# An antibody Fv against dihydroneopterin aldolase

A protein surface that mixes acidic, basic and greasy side chains poses a chemical problem: a binder must cover the nonpolar parts without stranding a charge or facing one with its like. The site considered here, on 7,8-dihydroneopterin aldolase from a Flavobacteriales bacterium, is such a surface. All structures and binding outcomes below were computed, not measured.

Target sequence: MNSIHINGIKGYGYHGCMEEESLIGQLYVVDVILRTDFTEAARTDDLKKTVDYVEVNRVVQEQLRKRSKLIETVTLRIAEDLMKLEGVEGVEVKVCKPSPPINGDVEAVCTTVTL

Starting Fv: VH: EVQLQESGPSLVKPSQTLSLTCSVTGDSDDLFARSWIRKFPGNKLEYMGYIYYRGRTNYHPSLKSRISITRDTSKNQYYLQLNSVTTEDTATYYCARGILDYWGQGTSVTVSS VL: DIVLTQSPATLSVTPGDSVSLSCRASQSVGKRLHWYQQKSHESPRLLIKYISLLESGIPSRFSGSGSGTDFTLSINSVETEDFGMYFCQQDSSKSSTFGGGTKLEIK

The two are predicted to dock like this:
């Protein structure tokens, strides 16, 4: 499987059901796997023939800024928008909410969407 | 809310060039493909082609010699030109974007003497 | 070009019936198969994306299924506002194509 991995995209967001989450926010971490055929780009060393990860980051950041109650919602929105980029055949998107508001010492709650 | 609106002539003579404009409001969509689709009498849809953010275009093979899709990002508009039209180009023309999740209202174009 | 063949061409039903519309591709389209509704005097509206994902605002009586080359749009308990044209569309190749459509009409 040919893929591009863009790991550790950090963006500030206000997601969650708690009122404090909508006011204070936190730093979210997004990992993206893009399934794409970059064979021609690799053979010709041509940046224009592969997916532009600056565009990927822009999609991720824009969607993180749109508050939702569920991280599942923002994860799905990111995946759907990435599928609209030229050259993207499939995606896997993981969004992690660090410091979730649950009892215990939980480092993060993460959601993965695969399209 | 993203909105697309087609504009241009409703009547074009055979052998002339059909020129249509799609105006986009309500959101920046500079990352996604911008498409032209037409619907013939008889409810047949044809994907005519697209222009992508980085300027790459792709056209339906049957239109490749006659079609041009361009854009003006400063006006948030994109354009269709279809040269050497015939009566077989009579259709309703739509602009759309992305995976065709947003469509314009459509504009009816008749090619007739 | 990938040819999408929709069947039946016309489907006559009574409100309350459940129906299935077929779309067959001439070669695999992966997950890049989408469904649209077009009512008289309206623009097409996206119903289902990526085979089975319901577009926001579309009633849950609509669902999509299939894989490879065989795809189905299902409507559970047709309502009067559902009559119109239904199209499948693939965008797995540079030359995206539409199916010929199925007209859903009142019996």
């Amino acid at each position: 499987m040919n893929s591009i991995h863009i790991n550790g995209i950090k963006g500030y967001g206000y997601h969650g059901c708690m009122e404090e989450e909508s006011l204070i926010g936190q730093l979210y971490v997004v990992d993206v796997i893009l399934r794409t055929d970059f064979t021609e780009a690799a053979r010709t060393d041509d940046l224009k023939k592969t997916v532009d990860y600056v565009e990927v980051n822009r999609v991720v950041q824009e969607q993180l800024r749109k508050r939702s109650k569920l991280i599942e919602t923002v994860t799905l929105r990111i995946a759907e928008d990435l599928m609209k980029l030229e050259g993207v055949e499939g995606v896997e998107v993981k969004v992690c909410k660090p410091s979730p508001p649950i009892n215990g010492d939980v480092e993060a709650v993460c959601t993965t969407v695969t399209l | 809310e993203v909105q697309l609106q087609e504009s241009g002539p409703s009547l074009v003579k055979p052998s002339q060039t059909l020129s249509l404009t799609c105006s986009v409001t309500g959101d920046s969509d500079d990352l996604f493909a911008r498409s032209w689709i037409r619907k013939f009498p008889g409810n047949k849809l044809e994907y005519m082609g697209y222009i992508y953010y980085r300027g790459r275009t792709n056209y339906h093979p049957s239109l490749k010699s006659r079609i041009s899709i361009t854009r003006d990002t400063s006006k948030n508009q994109y354009y269709l030109q279809l040269n050497s039209v015939t009566t077989e180009d009579t259709a309703t023309y739509y602009c759309a974007r992305g995976i065709l999740d947003y469509w314009g209202q459509g504009t009816s174009v008749t090619v007739s003497s | 070009d990938i040819v999408l063949t929709q069947s039946p061409a016309t489907l006559s039903v009574t409100p309350g019936d459940s129906v299935s519309l077929s779309c067959r591709a001439s070669q695999s389209v992966g997950k890049r198969l989408h469904w649209y509704q077009q009512k008289s005097h309206e623009s097409p509206r996206l119903l289902i994306k990526y085979i089975s994902l319901l577009e926001s605002g579309i009633p849950s009586r609509f669902s999509g299924s299939g894989s490879g080359t065989d795809f189905t749009l299902s409507i559970n308990s047709v309502e009067t506002e559902d009559f119109g044209m239904y199209f499948c569309q693939q965008d797995s190749s540079k030359s995206s194509t539409f199916g010929g459509g199925t007209k859903l009409e009142i019996k």

Numbering is sequential along each chain, not by an antibody scheme. Binder residues are marked VH or VL, and unmarked residues are the target's.

At the start, VH Leu31 and VH Phe32 flanked the target's Leu85, VH Asp101 paired with Lys84, and VH Arg56 paired with Glu86. VL Tyr50 rested on Met83, and VL Lys49 paired with Glu80.

## The VL CDR2 edge

The first variant carried VL Leu53→Val, and its predicted binding deteriorated sharply. The leucine had only grazed the target's Glu80 and Leu115, yet with valine no reliable complex could be modelled. Valine is shorter and branches nearer the backbone, but such light contacts do not explain so large a loss.

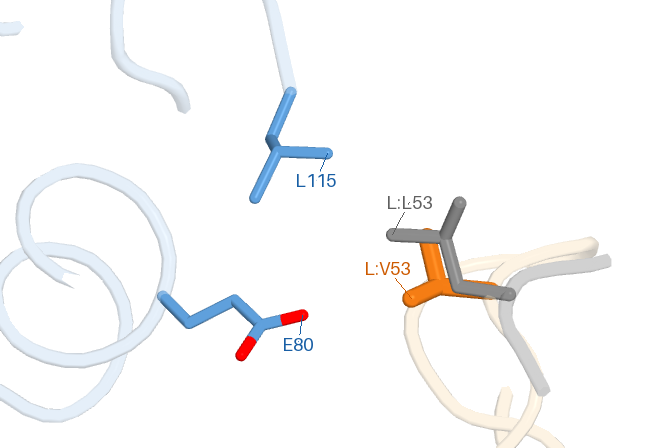
VL Leu53→Val near Glu80 and Leu115, with the old side chain gray, the new one orange and target residues blue. Here and below, any dashes link polar atoms that lie close in one sampled model; the text counts only contacts that most of the models share.

## VH CDR1 and CDR2 along the target's helices and loops

The paired edits VH Asp29→Asn and VH Tyr50→Met helped predicted binding. The aspartate had made no lasting contact, while the neutral asparagine brushed the acidic Glu62 and Asp81. VH position 50 had no steady partner before or after. Nearby, VH Arg54 gained a salt bridge to Glu55 and VH Arg56 a hydrogen bond to the Lys48 backbone, while VH Tyr52 left Leu85. The loops may have resettled, though this variant could not show which edit was responsible. Both were carried forward.

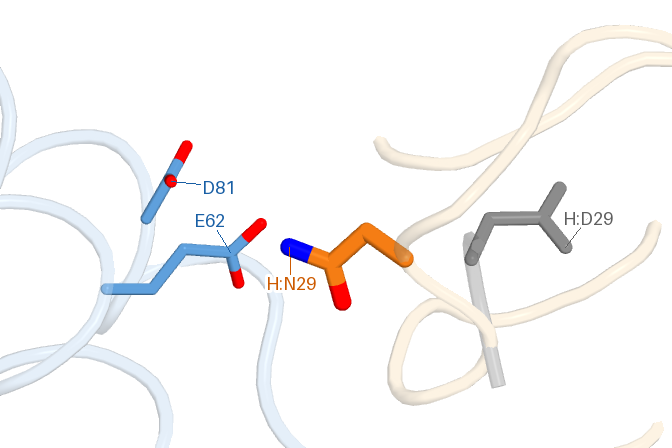
VH Asp29→Asn beside the target's Glu62 and Asp81.

For VH Tyr52→Trp, the short version was likely better binding. The tyrosine had been resting on Glu86 alone, whereas tryptophan covered both Leu85 and Glu86. Its larger ring system probably buried more nonpolar surface on this target loop. The edit was kept.

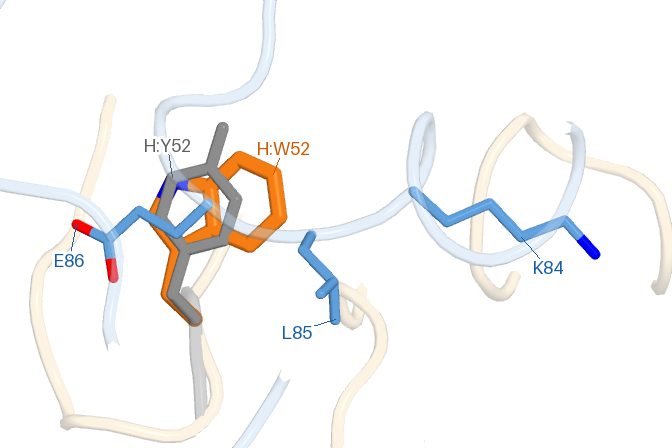
VH Tyr52→Trp with the target's Lys84, Leu85 and Glu86.

Between the best design so far and a variant with VH Leu31→Glu and VL Leu53→Met, the predictions favored the former by a wide margin. VH Leu31 had lain against Glu55, Arg58 and Leu85. The glutamate formed a salt bridge with Arg58 but sat close to the like charges of Glu55 and Glu62, and two existing bridges disappeared: VH Asp30 to Arg58 and VH Arg54 to Glu55. The methionine kept its predecessor's contacts with Glu80 and Leu115 and added Leu76. Repulsion at the glutamate is a plausible cause, though neither edit was isolated.

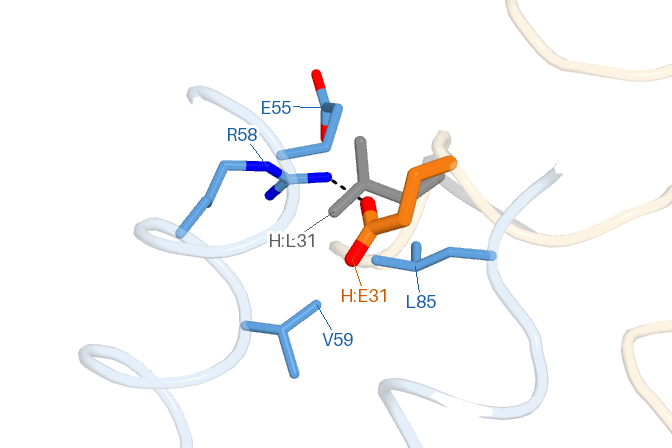
VH Leu31→Glu among the target's Glu55, Arg58, Val59 and Leu85.

With VH Leu31→Ile and VH Arg54→Asn, predicted binding fell far below that of the best design so far, and no dependable pose emerged. Isoleucine is as greasy as leucine but might fit differently against Glu55, Arg58 and Leu85. Asparagine lacks the charge and reach with which VH Arg54 had bridged Glu55 and Glu86 while hydrogen bonding to the Thr50 backbone. Either edit could have been responsible.

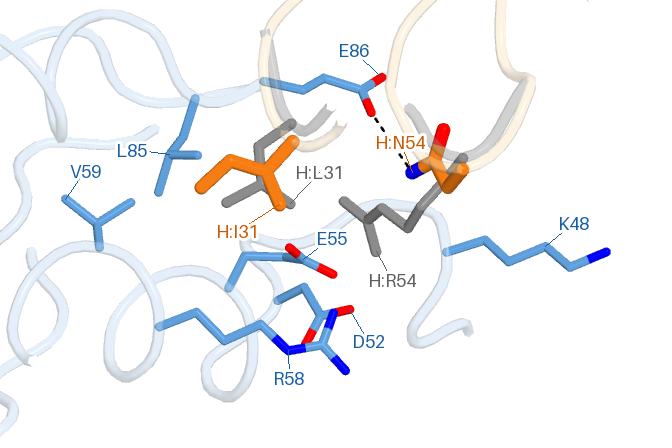
VH Leu31→Ile and VH Arg54→Asn, with target residues including Glu55, Arg58, Leu85 and Glu86.

Together, VH Tyr53→Arg and VL Tyr50→Phe improved modelled binding. VH Tyr53 had only skimmed Glu55 and Arg58. The arginine lay along Glu55 and formed salt bridges with it and Asp52, although it approached the like-charged Arg58 and VH Arg54 lost its own bridge to Glu55. VL Phe50 sat on Met83 as the tyrosine had. The new ion pairs offer the clearer explanation, but removing the hydroxyl may also have mattered. Both edits were retained.

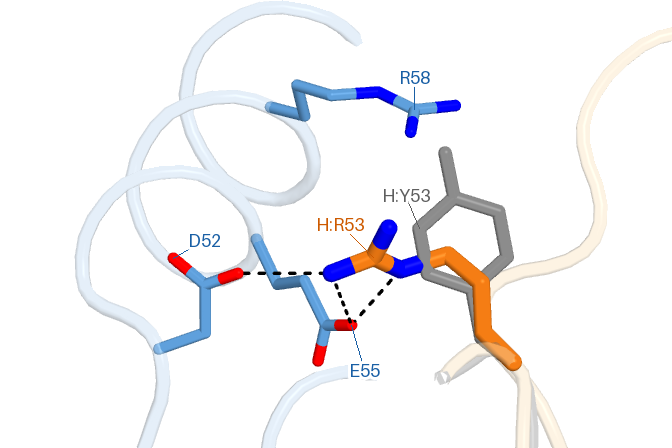
VH Tyr53→Arg facing the target's Asp52, Glu55 and Arg58.

## Around the target's Lys84

The short version for VH Ile99→Phe was likely worse binding. This CDR3 isoleucine had leaned on Lys84, and phenylalanine reached Met83 as well. VL Arg32, however, lost its packing against Met83, while VL Phe50 gained Leu115 and VH Arg53 moved clear of Arg58. The ring may have crowded a place that a neighbor already filled.

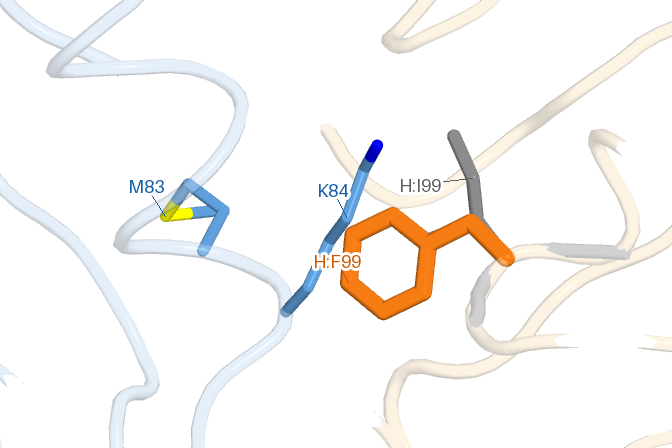
VH Ile99→Phe next to the target's Met83 and Lys84.

Set against a variant bearing VH Phe32→Lys and VH Asp101→Leu, the best design so far was predicted to be much the stronger binder. The variant had no convincing pose. VH Phe32 had covered Asp81, Lys84 and Leu85, and VH Asp101 had paired with Lys84. Removing both the ring and the counter-charge, while adding a positive charge nearby, probably left Lys84 in hostile surroundings.

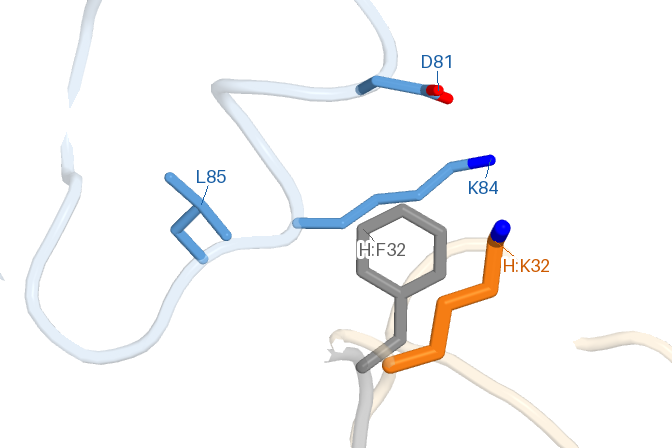
VH Phe32→Lys by the target's Asp81, Lys84 and Leu85.

## The CDR2 loops and their acidic partners

Next came VH Arg53→Tyr with VL Leu53→Tyr, and predicted binding deteriorated. The restored VH tyrosine touched Glu55 but could not form the salt bridges to it and Asp52, although VH Arg54 regained its bridge to Glu55. The VL tyrosine kept Leu115 and exchanged Glu80 for Leu76, while VL Phe50 picked up Glu80 and Leu115. The extra aromatic packing may not have repaid the lost ion pairs.

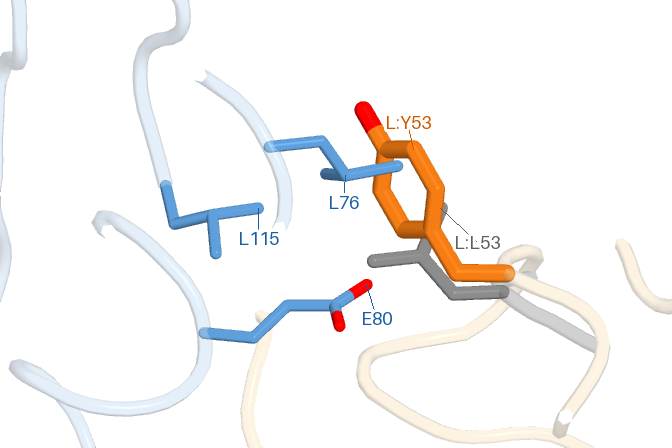
VL Leu53→Tyr near the target's Leu76, Glu80 and Leu115.

The VH Trp52→Asp edit hurt predicted binding severely, leaving no trustworthy pose. Tryptophan had covered Leu85 and Glu86. A small acid would offer the leucine little surface and would likely repel the glutamate, which fits the earlier preference for the larger ring.

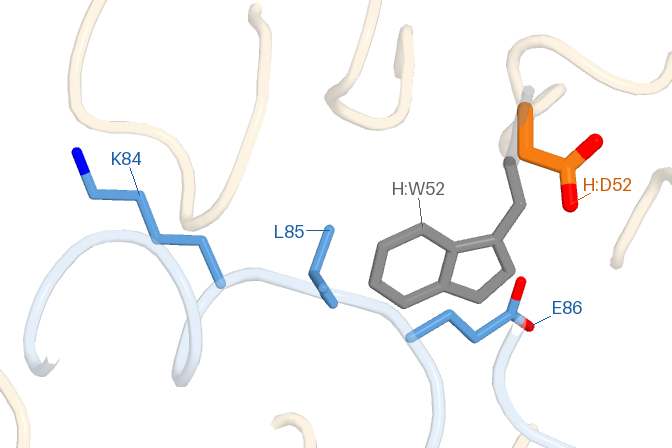
VH Trp52→Asp with the target's Lys84, Leu85 and Glu86.

For VH Arg53→Gln plus VH Asp101→Gly, the forecast was weaker binding. Glutamine only grazed Glu55 and glycine had no steady partner, so these positions gave up their salt bridges to Asp52, Glu55 and Lys84. In return, VH Asn29 hydrogen bonded to Glu62, VL Phe50 reached Glu80 and Leu115, and the positive VH Arg97 no longer sat close to Lys84. The lost charge pairs probably outweighed these gains. Since a pose survived, losing the Lys84 bridge was probably not the whole reason for the earlier collapse with VH Lys32 and VH Leu101.

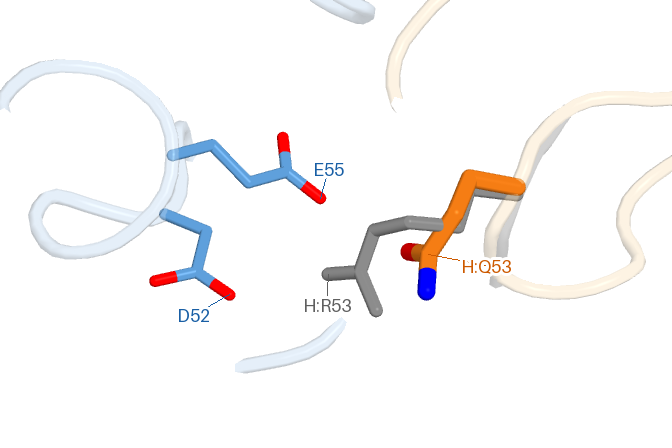
VH Arg53→Gln opposite the target's Asp52 and Glu55.

Compared with the variant combining VH Arg56→Gly and VL Leu53→Phe, the best design so far was the better predicted binder. Glycine gave up the salt bridge to Glu86. Phenylalanine, like tyrosine before it, touched Leu76 and Leu115 but not Glu80. VH Asn29 again bonded to Glu62, and VL Phe50 again gained Glu80 and Leu115. The decline could reflect the missing bridge, the bulkier VL side chain or both.

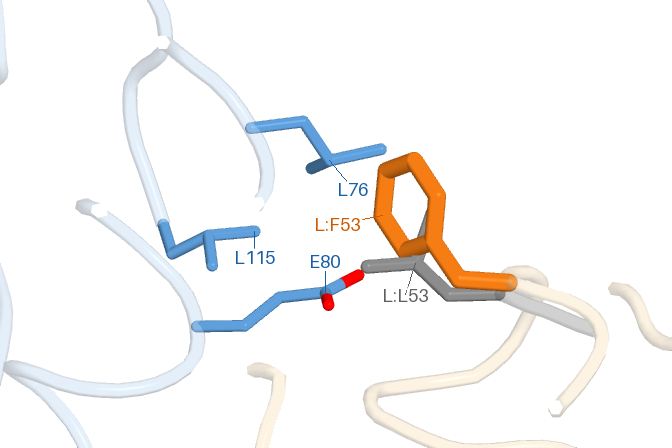
VL Leu53→Phe near the target's Leu76, Glu80 and Leu115.

## The CDR1 loops

After the reversion VH Asn29→Asp, predicted binding stayed about the same. Asparagine had brushed Arg58 and Glu62, and aspartate sat near the like charge of Glu62 at no evident cost. This hints that the earlier paired gain owed more to VH Met50, although the surrounding design had since changed. The asparagine stayed.

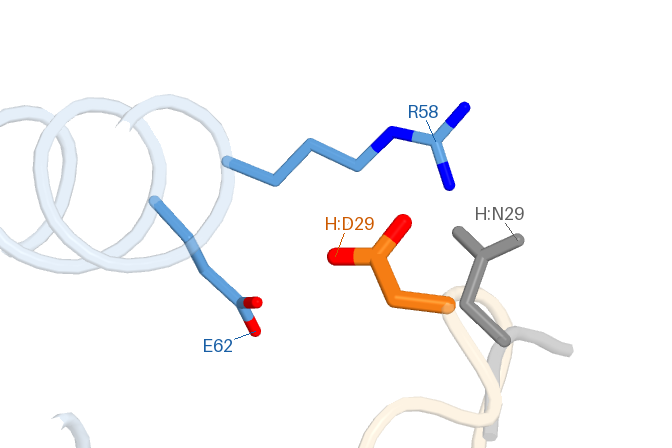
VH Asn29→Asp beside the target's Arg58 and Glu62.

The combination of VH Asn29→Ile and VH Trp52→Tyr greatly hurt predicted binding, and no reliable pose was found. It put a greasy side chain where asparagine had skimmed Arg58 and Glu62, and shrank the ring over Leu85 and Glu86. Tyrosine had supported a pose in earlier designs, so the isoleucine or the pairing may have been the difficulty.

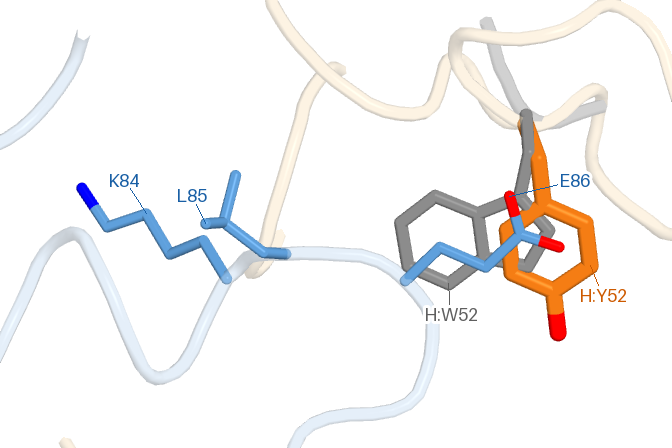
VH Trp52→Tyr with the target's Lys84, Leu85 and Glu86, the variant laid onto the earlier design's pose.

For VL Arg32→Pro, the short version was likely much worse binding, with no credible pose. The arginine had rested on Met83 and hydrogen bonded to the backbones of Met83 and Val88. Proline cannot donate such bonds and may also have distorted the loop.

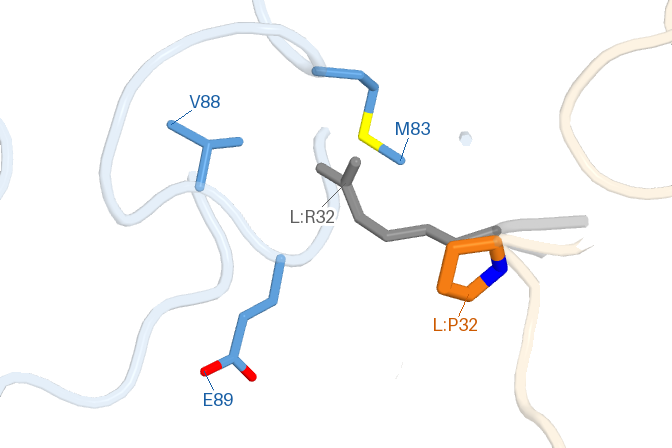
VL Arg32→Pro with the target's Met83, Val88 and Glu89, the variant laid onto the earlier design's pose.

## What the target asks of a binder

The best design overall carried VH Asp29→Asn, VH Tyr50→Met, VH Tyr52→Trp, VH Tyr53→Arg and VL Tyr50→Phe. It was predicted to bind far better than the start, with a confidently modelled interface.

Final Fv: VH: EVQLQESGPSLVKPSQTLSLTCSVTGDSNDLFARSWIRKFPGNKLEYMGMIWRRGRTNYHPSLKSRISITRDTSKNQYYLQLNSVTTEDTATYYCARGILDYWGQGTSVTVSS VL: DIVLTQSPATLSVTPGDSVSLSCRASQSVGKRLHWYQQKSHESPRLLIKFISLLESGIPSRFSGSGSGTDFTLSINSVETEDFGMYFCQQDSSKSSTFGGGTKLEIK

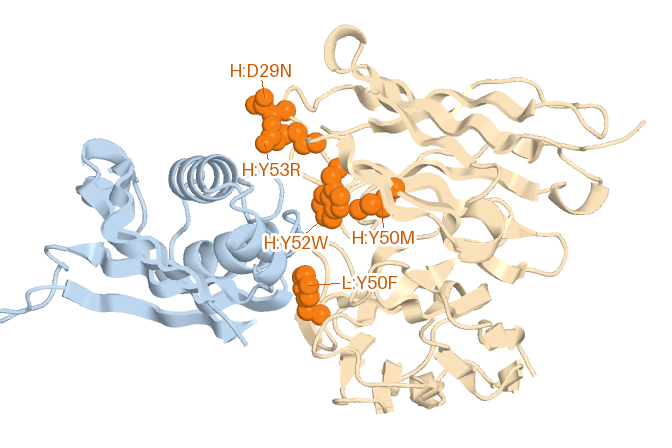
The final complex, with the target pale blue, the binder pale orange and side chains that differ from the start as orange spheres.

The predictions favor nonpolar cover over the target's Met83, Lys84 and Leu85. Single edits supported tryptophan at VH 52 and isoleucine over phenylalanine at VH 99. They also supported arginine over proline at VL 32, where it bonds to the target backbone, and leucine over valine at VL 53. VH Leu31, VH Phe32 and VL Phe50 completed the packing.

Around this core, the predictions favor complementary charges: arginines at VH 53, 54 and 56 for Asp52, Glu55 and Glu86, and aspartate at VH 101 for Lys84. That evidence came from paired edits and is less certain. VH 29 accepted either asparagine or aspartate.

They argue against an acid at VH 52 and probably VH 31, against giving up salt bridges, and against assuming that a larger side chain helps simply because it touches more of the target.